The target is the urease accessory protein UreE from Pseudomonadota: MLLIEHRYDGPDETTKTLTLSFDQRTKSRLRTQLDSGEAVGLFLPRGTILRGGQRLLADDGGVVEVCSAIESLLEARCDNLLDLTRAAYHLGNRHVAVQVGSDTRGGWLRIAADHVLQEMLEGLGCAVEAIDAPFEPEAGAYAGGHHHHHADSPERRGPRIHEYRHNA

The starting design is a 72-residue minibinder: GRKEKLKRKIIKLYKIVKRAVASGKKPEKLKREIVRQHKKIFMEMIDDFPDDEELFRYVQKLMRVYSKYMAL

The two are predicted to dock like this:
């Protein structure tokens, strides 16, 4: 059983890999297995979101690289920017984790596969395709450069003191 | 209950590590025991109390003194 408490920014080579879904990568405290099958416990700073390519230091001195698991996603594309913008707005309003991107065919949105959300996106005028790919949703505005406020969400949030955000 | 037992383990280890830091010495037998107890506490936190803020405040204090001890 290995314990991981720290990210690793040093020069040593990766010796171990840990493949996790996005949901797992949002768990700052998680018991799981390295790709080798070796058991590992993560105890990282609260609110940590792990991304593919990030590295961690195990208590045996090993350098563990995080890999984003291949997940079942929906990819939405729209004929014009306004429709894509509306789709992104409605996904964000529902607190859906959304990966945004573009290529030579234009902009796209990716979400975890969900038949209700597929119907919504199609109703907004987007073409939706099922794909299998790594999932790296957009970070919340707070995560990289905005001040964290402990300003609570509306009264409807439960009694949790330090709620983590889906999109962060 | 189980939460109070874990809290007592955290406090007990904190005091042991704090005294060890004050001594400035890191004898191998003591170091092995501290490392073993530290890992056991953190696994119990992960398994049973991953979101408990009260226990986390105690664990943070332990983390700080443990880091000092390991740097000796």
């Amino acid at each position: 059983m290995l314990l991981i408490e720290h990210r690793y920014d040093g020069p040593d080579e990766t010796t171990k890999t840990l493949t996790l879904s996005f949901d797992q990568r949002t768990k700052s405290r998680l018991r799981t297995q390295l790709d080798s099958g070796e058991a590992v416990g993560l105890f990282l700073p609260r609110g940590t979101i792990l991304r593919g390519g990030q590295r961690l230091l195990a208590d045996d001195g090993g350098v563990v690289e995080v890999c984003s698991a291949i997940e079942s996603l929906l990819e939405a594309r729209c004929d014009n920017l306004l429709d894509l913008t509306r789709a992104a707005y409605h996904l964000g309003n529902r607190h859906v984790a959304v990966q945004v991107g573009s290529d030579t065919r234009g902009g796209w949105l990716r979400i975890a596969a969900d038949h209700v959300l597929q119907e919504m996106l199609e109703g907004l005028g987007c073409a939706v395709e099922a794909i299998d790919a790594p999932f790296e949703p957009e970070a919340g505005a707070y995560a990289g450069g905005h001040h964290h406020h402990h300003a609570d969400s509306p009264e409807r949030r439960g009694p949790r003191i330090h709620e983590y955000r889906h999109n962060a | 209950g189980r939460k109070e037992k874990l809290k007592r383990k955290i406090i007990k280890l904190y005091k042991i590590v704090k005294r060890a830091v004050a001594s400035g010495k890191k004898p191998e037998k003591l170091k092995r025991e501290i490392v073993r107890q530290h890992k056991k506490i953190f696994m119990e936190m992960i398994d049973d109390f991953p979101d408990d803020e009260e226990l986390f405040r105690y664990v943070q204090k332990l983390m700080r003194v443990y880091s000092k001890y390991m740097a000796l």

The site is a patch of β-strands and adjoining loops. On the target, Met1, Leu3, Gly41 and Phe43 form a nonpolar middle, bordered by the acidic Glu5 and Asp59 and the basic Arg29, Arg31 and Arg46. The binder covers it with its second and third helices and the loop between them. All structures and outcomes here are computed predictions, plausible but untested by experiment.

The first variant puts tryptophan in place of Asp47, in the binder's second helix, and is predicted to destabilize the complex. Asp47 forms a salt bridge with target Arg31, and with tryptophan there the binder cannot be placed reliably. Lost charge pairing or added bulk could be responsible. The starting design remains the baseline.

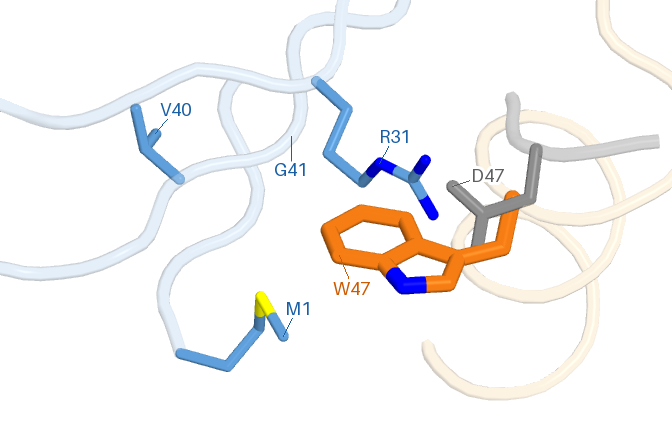
Tryptophan in place of Asp47 near target Met1, Arg31, Val40 and Gly41, with the old side chain gray, the new one orange and target residues blue. Dashes in these pictures mark polar contacts in a single prediction; only those that persist from model to model count as bonds in the text.

Next come arginine in place of Lys5 and lysine in place of His38, and the modelled interface improves greatly. Binder position 5, in the first helix, has no lasting contact either way. In the second helix, His38 packs against target Glu5 and hydrogen-bonds to it, whereas lysine makes a salt bridge. That charge pair is the likelier cause, though neither mutation is tested alone. Binder Phe56 also gains contact with target Arg46, while Pro50 loses its backbone hydrogen bond to target Arg29. Both mutations enter the baseline.

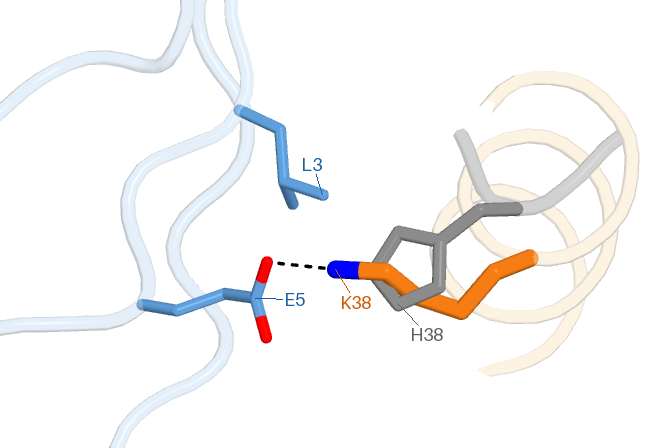
Lysine in place of His38, beside target Leu3 and Glu5.

With arginine in place of Pro50, in the binder's loop, computed binding goes down. Proline only grazes target Arg29 and Arg46. Arginine packs against Arg29 but brings its positive charge close to target Lys27, so repulsion probably outweighs the added contact. Proline stays.

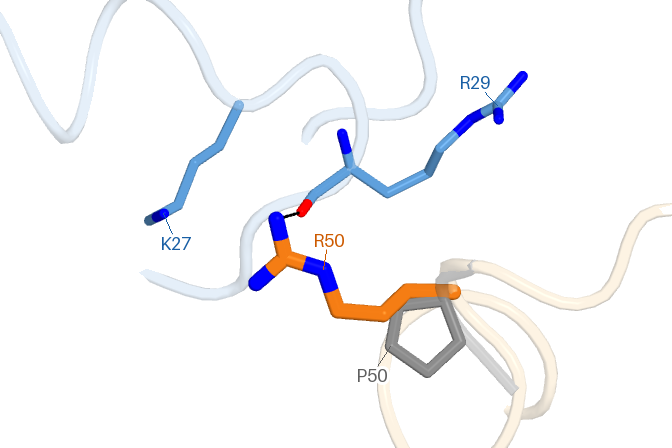
Arginine in place of Pro50 near target Lys27 and Arg29, with the old binder overlaid on the new pose.

Leucine in place of Lys39, together with methionine in place of Phe42, is far inferior by the score. Both sit in the second helix. Lys39 pairs with target Asp59, hydrogen-bonds to the Met1 backbone and lies against Leu3, while Phe42 covers target Leu3, Glu5 and Phe43. The variant has no dependable pose and is dropped. Leucine cannot make either polar interaction, but the methionine may also contribute.

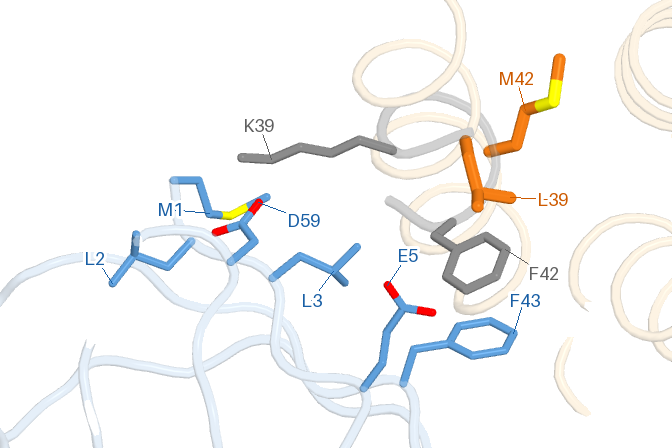
Leucine in place of Lys39 and methionine in place of Phe42, overlaid on the earlier pose near target Met1, Leu3, Glu5, Phe43 and Asp59.

The modelled interaction gets weaker with tyrosine in place of Met43, so this second-helix position keeps its methionine. That side chain touches target Met1 and Leu3, whereas tyrosine reaches only Met1. The binder shifts, and its Lys39, Phe56 and Val59 lose packing against target Leu3, Arg46 and Phe43, respectively. The rigid ring seems to fit poorly here.

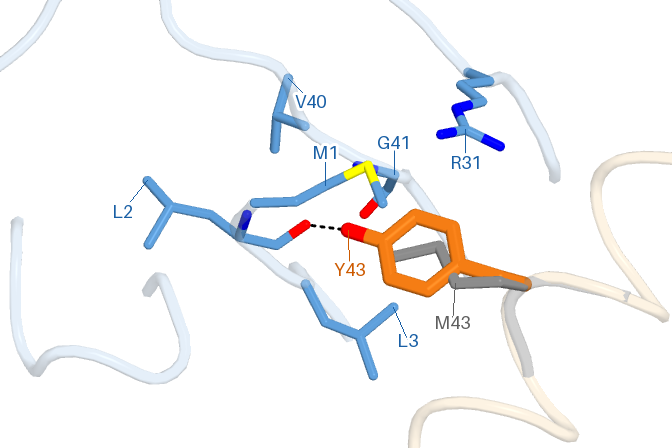
Tyrosine in place of Met43 near target Met1, Leu3 and Arg31, with the old binder overlaid on the new pose.

Tryptophan in place of Phe42 and serine in place of Pro50 are together predicted to destabilize the complex. Tryptophan keeps the old packing and adds a hydrogen bond to target Glu5, and serine settles against target Arg29. The pose shifts, but these contacts do not explain the decline. Neither mutation is kept.

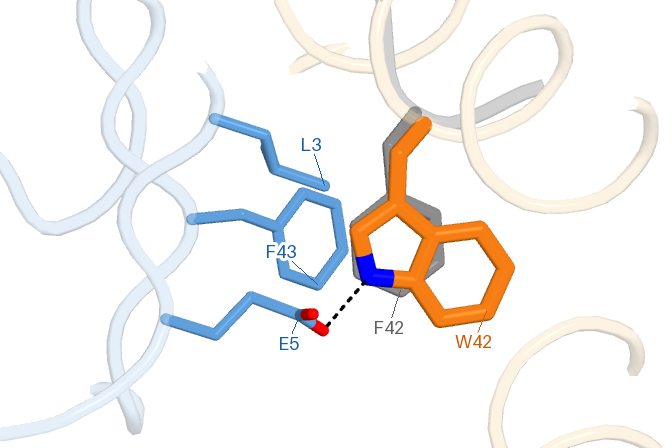
Tryptophan in place of Phe42, with target Leu3, Glu5 and Phe43.

Serine in place of Met63, in the third helix, leaves computed binding about level. Methionine only brushes target Glu5 and serine makes no persistent contact, so little seems to be at stake. Binder Lys39 gains packing with target Met1 and Leu2, while Phe56 loses its contact with target Arg46. The baseline stands.

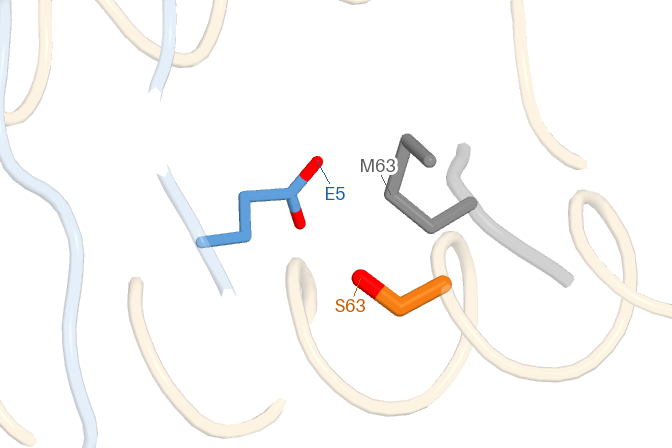
Serine in place of Met63, near target Glu5.

When leucine in place of Lys39 is paired with tyrosine in place of Glu53, the modelled interface deteriorates sharply. The pair removes the charges behind the salt bridges from Lys39 to target Asp59 and from third-helix Glu53 to target Arg46, and no reliable pose emerges. It is discarded. Both variants with Leu39 fare badly, which points to the lysine mattering without isolating it.

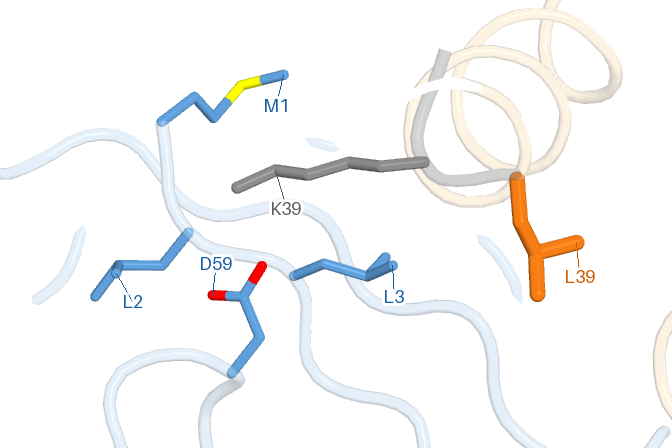
Leucine in place of Lys39, overlaid on the earlier pose beside target Met1, Leu2, Leu3 and Asp59.

Glutamine in place of Phe42 is predicted to stabilize the complex. It still packs against target Phe43 and now hydrogen-bonds to Glu5, and in the shifted pose binder Pro50 regains its backbone bond to target Arg29. A slender polar side chain plausibly suits this boundary between nonpolar and charged surface. Tryptophan also bonds to Glu5, so its bulk, or the accompanying serine, may account for the difference. Gln42 joins the baseline.

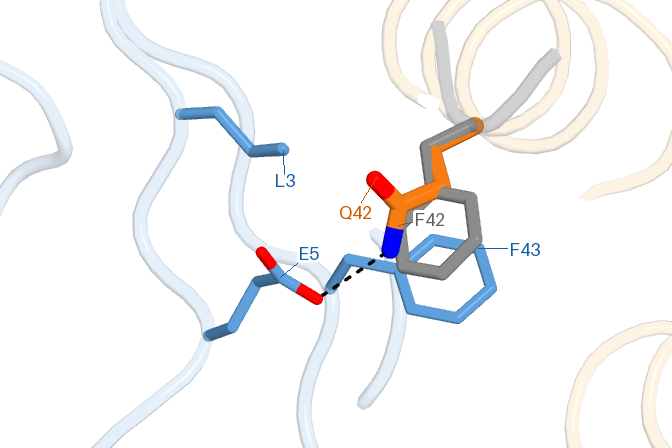
Glutamine in place of Phe42, with target Leu3, Glu5 and Phe43.

Lysine in place of Met63 is about equal by the score and is not retained. A glancing contact with target Glu5 becomes a salt bridge, but that carboxylate already has binder Lys38 and Gln42 as partners, so another may add little.

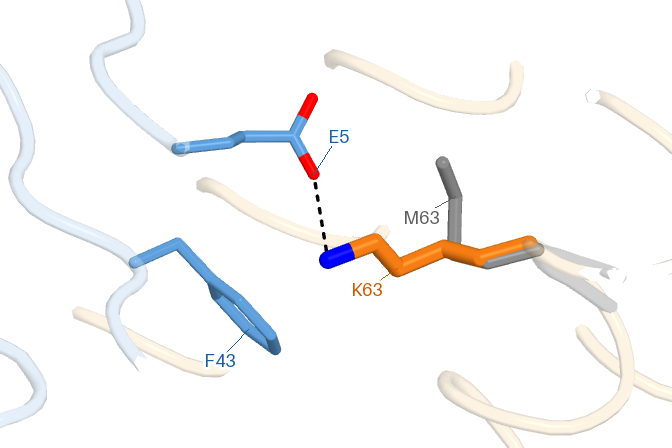
Lysine in place of Met63 near target Glu5 and Phe43, with the old binder overlaid on the new pose.

With alanine in place of Lys40, the modelled interaction hardly changes. Neither side chain engages the target steadily from this second-helix position, which probably explains the indifference. The baseline keeps lysine.

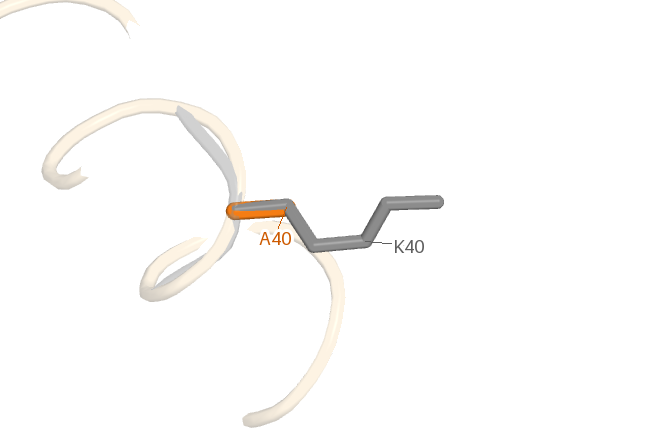
Alanine in place of Lys40, with no target residue near enough to draw.

Aspartate in place of Phe56, in the third helix, makes computed binding go up. The ring lies against target Arg29, Phe43, Pro45 and Arg46, whereas aspartate forms salt bridges with both arginines. As the binder shifts, its Asp51 also pairs with target Arg46, and the backbone bond from its Pro50 moves from Arg29 to Arg46. This basic edge apparently suits a carboxylate better than an aromatic ring. Asp56 is carried forward.

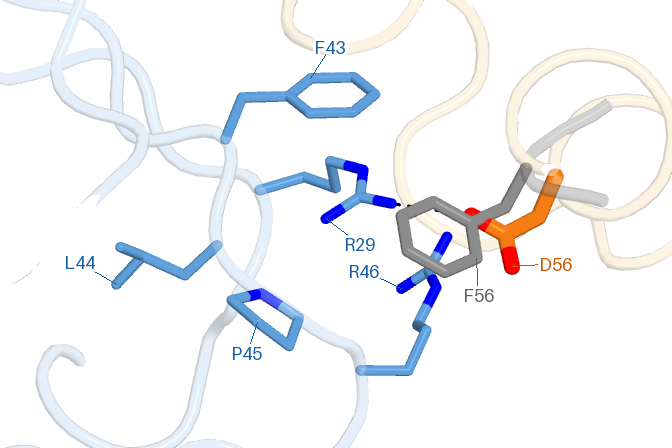
Aspartate in place of Phe56, among target Arg29, Phe43, Pro45 and Arg46.

Given arginine in place of Gln42 and asparagine in place of Asp56, the modelled interaction gets much weaker. Arginine keeps the packing against target Leu3 and Phe43 and turns the Glu5 hydrogen bond into a salt bridge. Asparagine trades its predecessor's salt bridges for a hydrogen bond to target Arg29 and packing with Arg46, and the pose moves. The lost negative charge is a reasonable suspect, though crowding of positive charge around Glu5 could matter too. Both mutations are dropped.

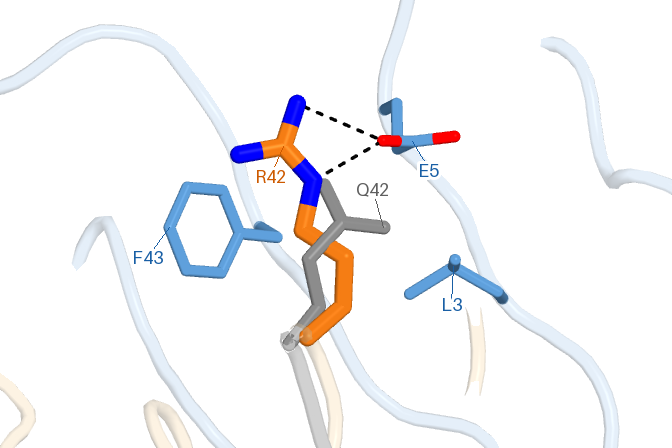
Arginine in place of Gln42, with target Leu3, Glu5 and Phe43.

Isoleucine in place of Met43 plus tyrosine in place of Gln60 leaves the modelled interface about as good as before. In a shifted pose, isoleucine holds target Met1 but loses Leu3. In the third helix, Gln60 skims target Arg29 and tyrosine finds no steady partner. Losing Leu3 is therefore probably not the whole reason for the decline with Tyr43. The baseline is unchanged.

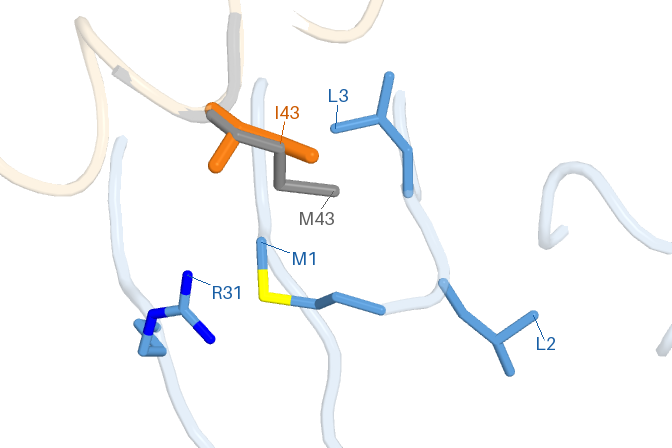
Isoleucine in place of Met43, near target Met1, Leu2, Leu3 and Arg31.

Glutamine in place of Asp51 with isoleucine in place of Val59 has little effect on predicted stability, and neither is adopted. The loop residue gives up its salt bridge to target Arg46, while isoleucine, in the third helix, rests on target Phe43 as valine does. Either the bridge is worth little or the mutations offset each other.

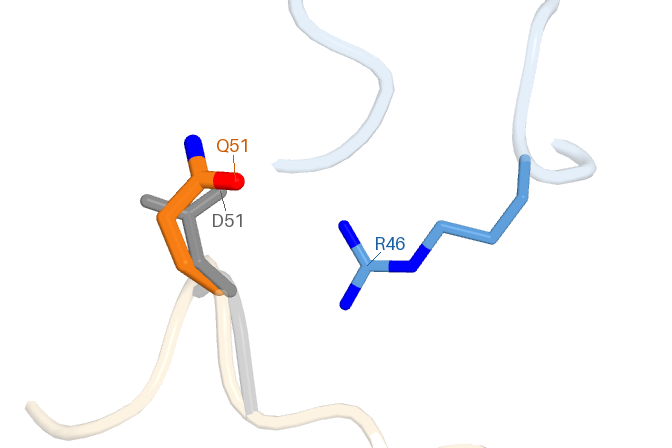
Glutamine in place of Asp51 near target Arg46, with the old binder overlaid on the new pose.

Isoleucine in place of Val59, on its own, also leaves computed binding about the same, and valine stays. Contact with target Phe43 persists, while binder Asp51 and Asp56 both lose their salt bridges to target Arg46. Those bridges thus look dispensable, hinting that target Arg29 is the more important partner for Asp56.

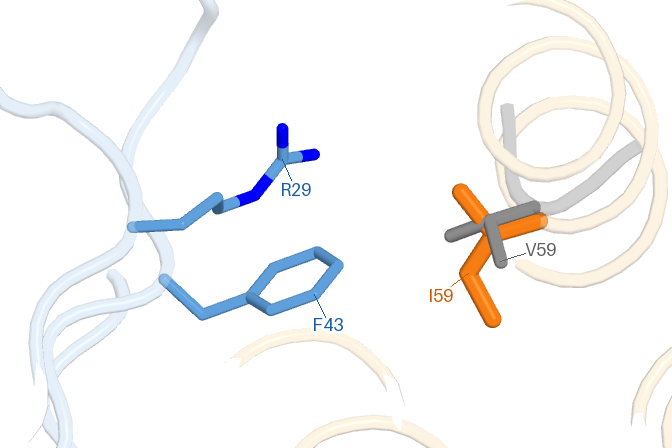
Isoleucine in place of Val59, beside target Arg29 and Phe43.

The best design carries Arg5, Lys38, Gln42 and Asp56, has a confidently predicted interface, and is far superior to the start by the score: GRKERLKRKIIKLYKIVKRAVASGKKPEKLKREIVRQKKKIQMEMIDDFPDDEELDRYVQKLMRVYSKYMAL

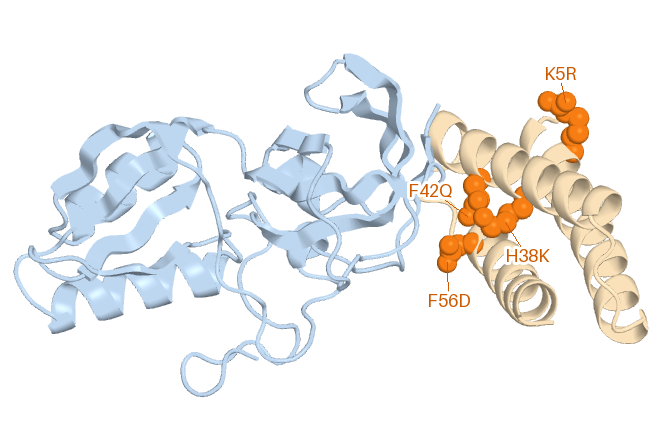
The whole final complex, with the target pale blue, the binder pale orange and side chains that differ from the start as orange spheres.

The predictions favor a binder with a nonpolar center and edges matched in charge to the target. In the center, binder Ile46 lies across the target strands bearing Arg29 to Arg31 and Gly41 to Phe43, and Met45 touches target Phe43, though neither binder position is varied. Aliphatic side chains suit binder position 43, against target Met1, and position 59, against target Phe43.

On the acidic side, the predictions favor lysine at 38 and glutamine at 42 for target Glu5, and lysine at 39 for target Asp59 and the Met1 backbone. On the basic side, they favor aspartate at 47 for target Arg31 and at 56 for target Arg29 and Arg46. They argue against large aromatics at 43 or 47, arginine at 50 and, on the evidence of paired mutations only, removing the charge at 39 or 56. Further salt bridges to target residues that already have partners are expected to add little.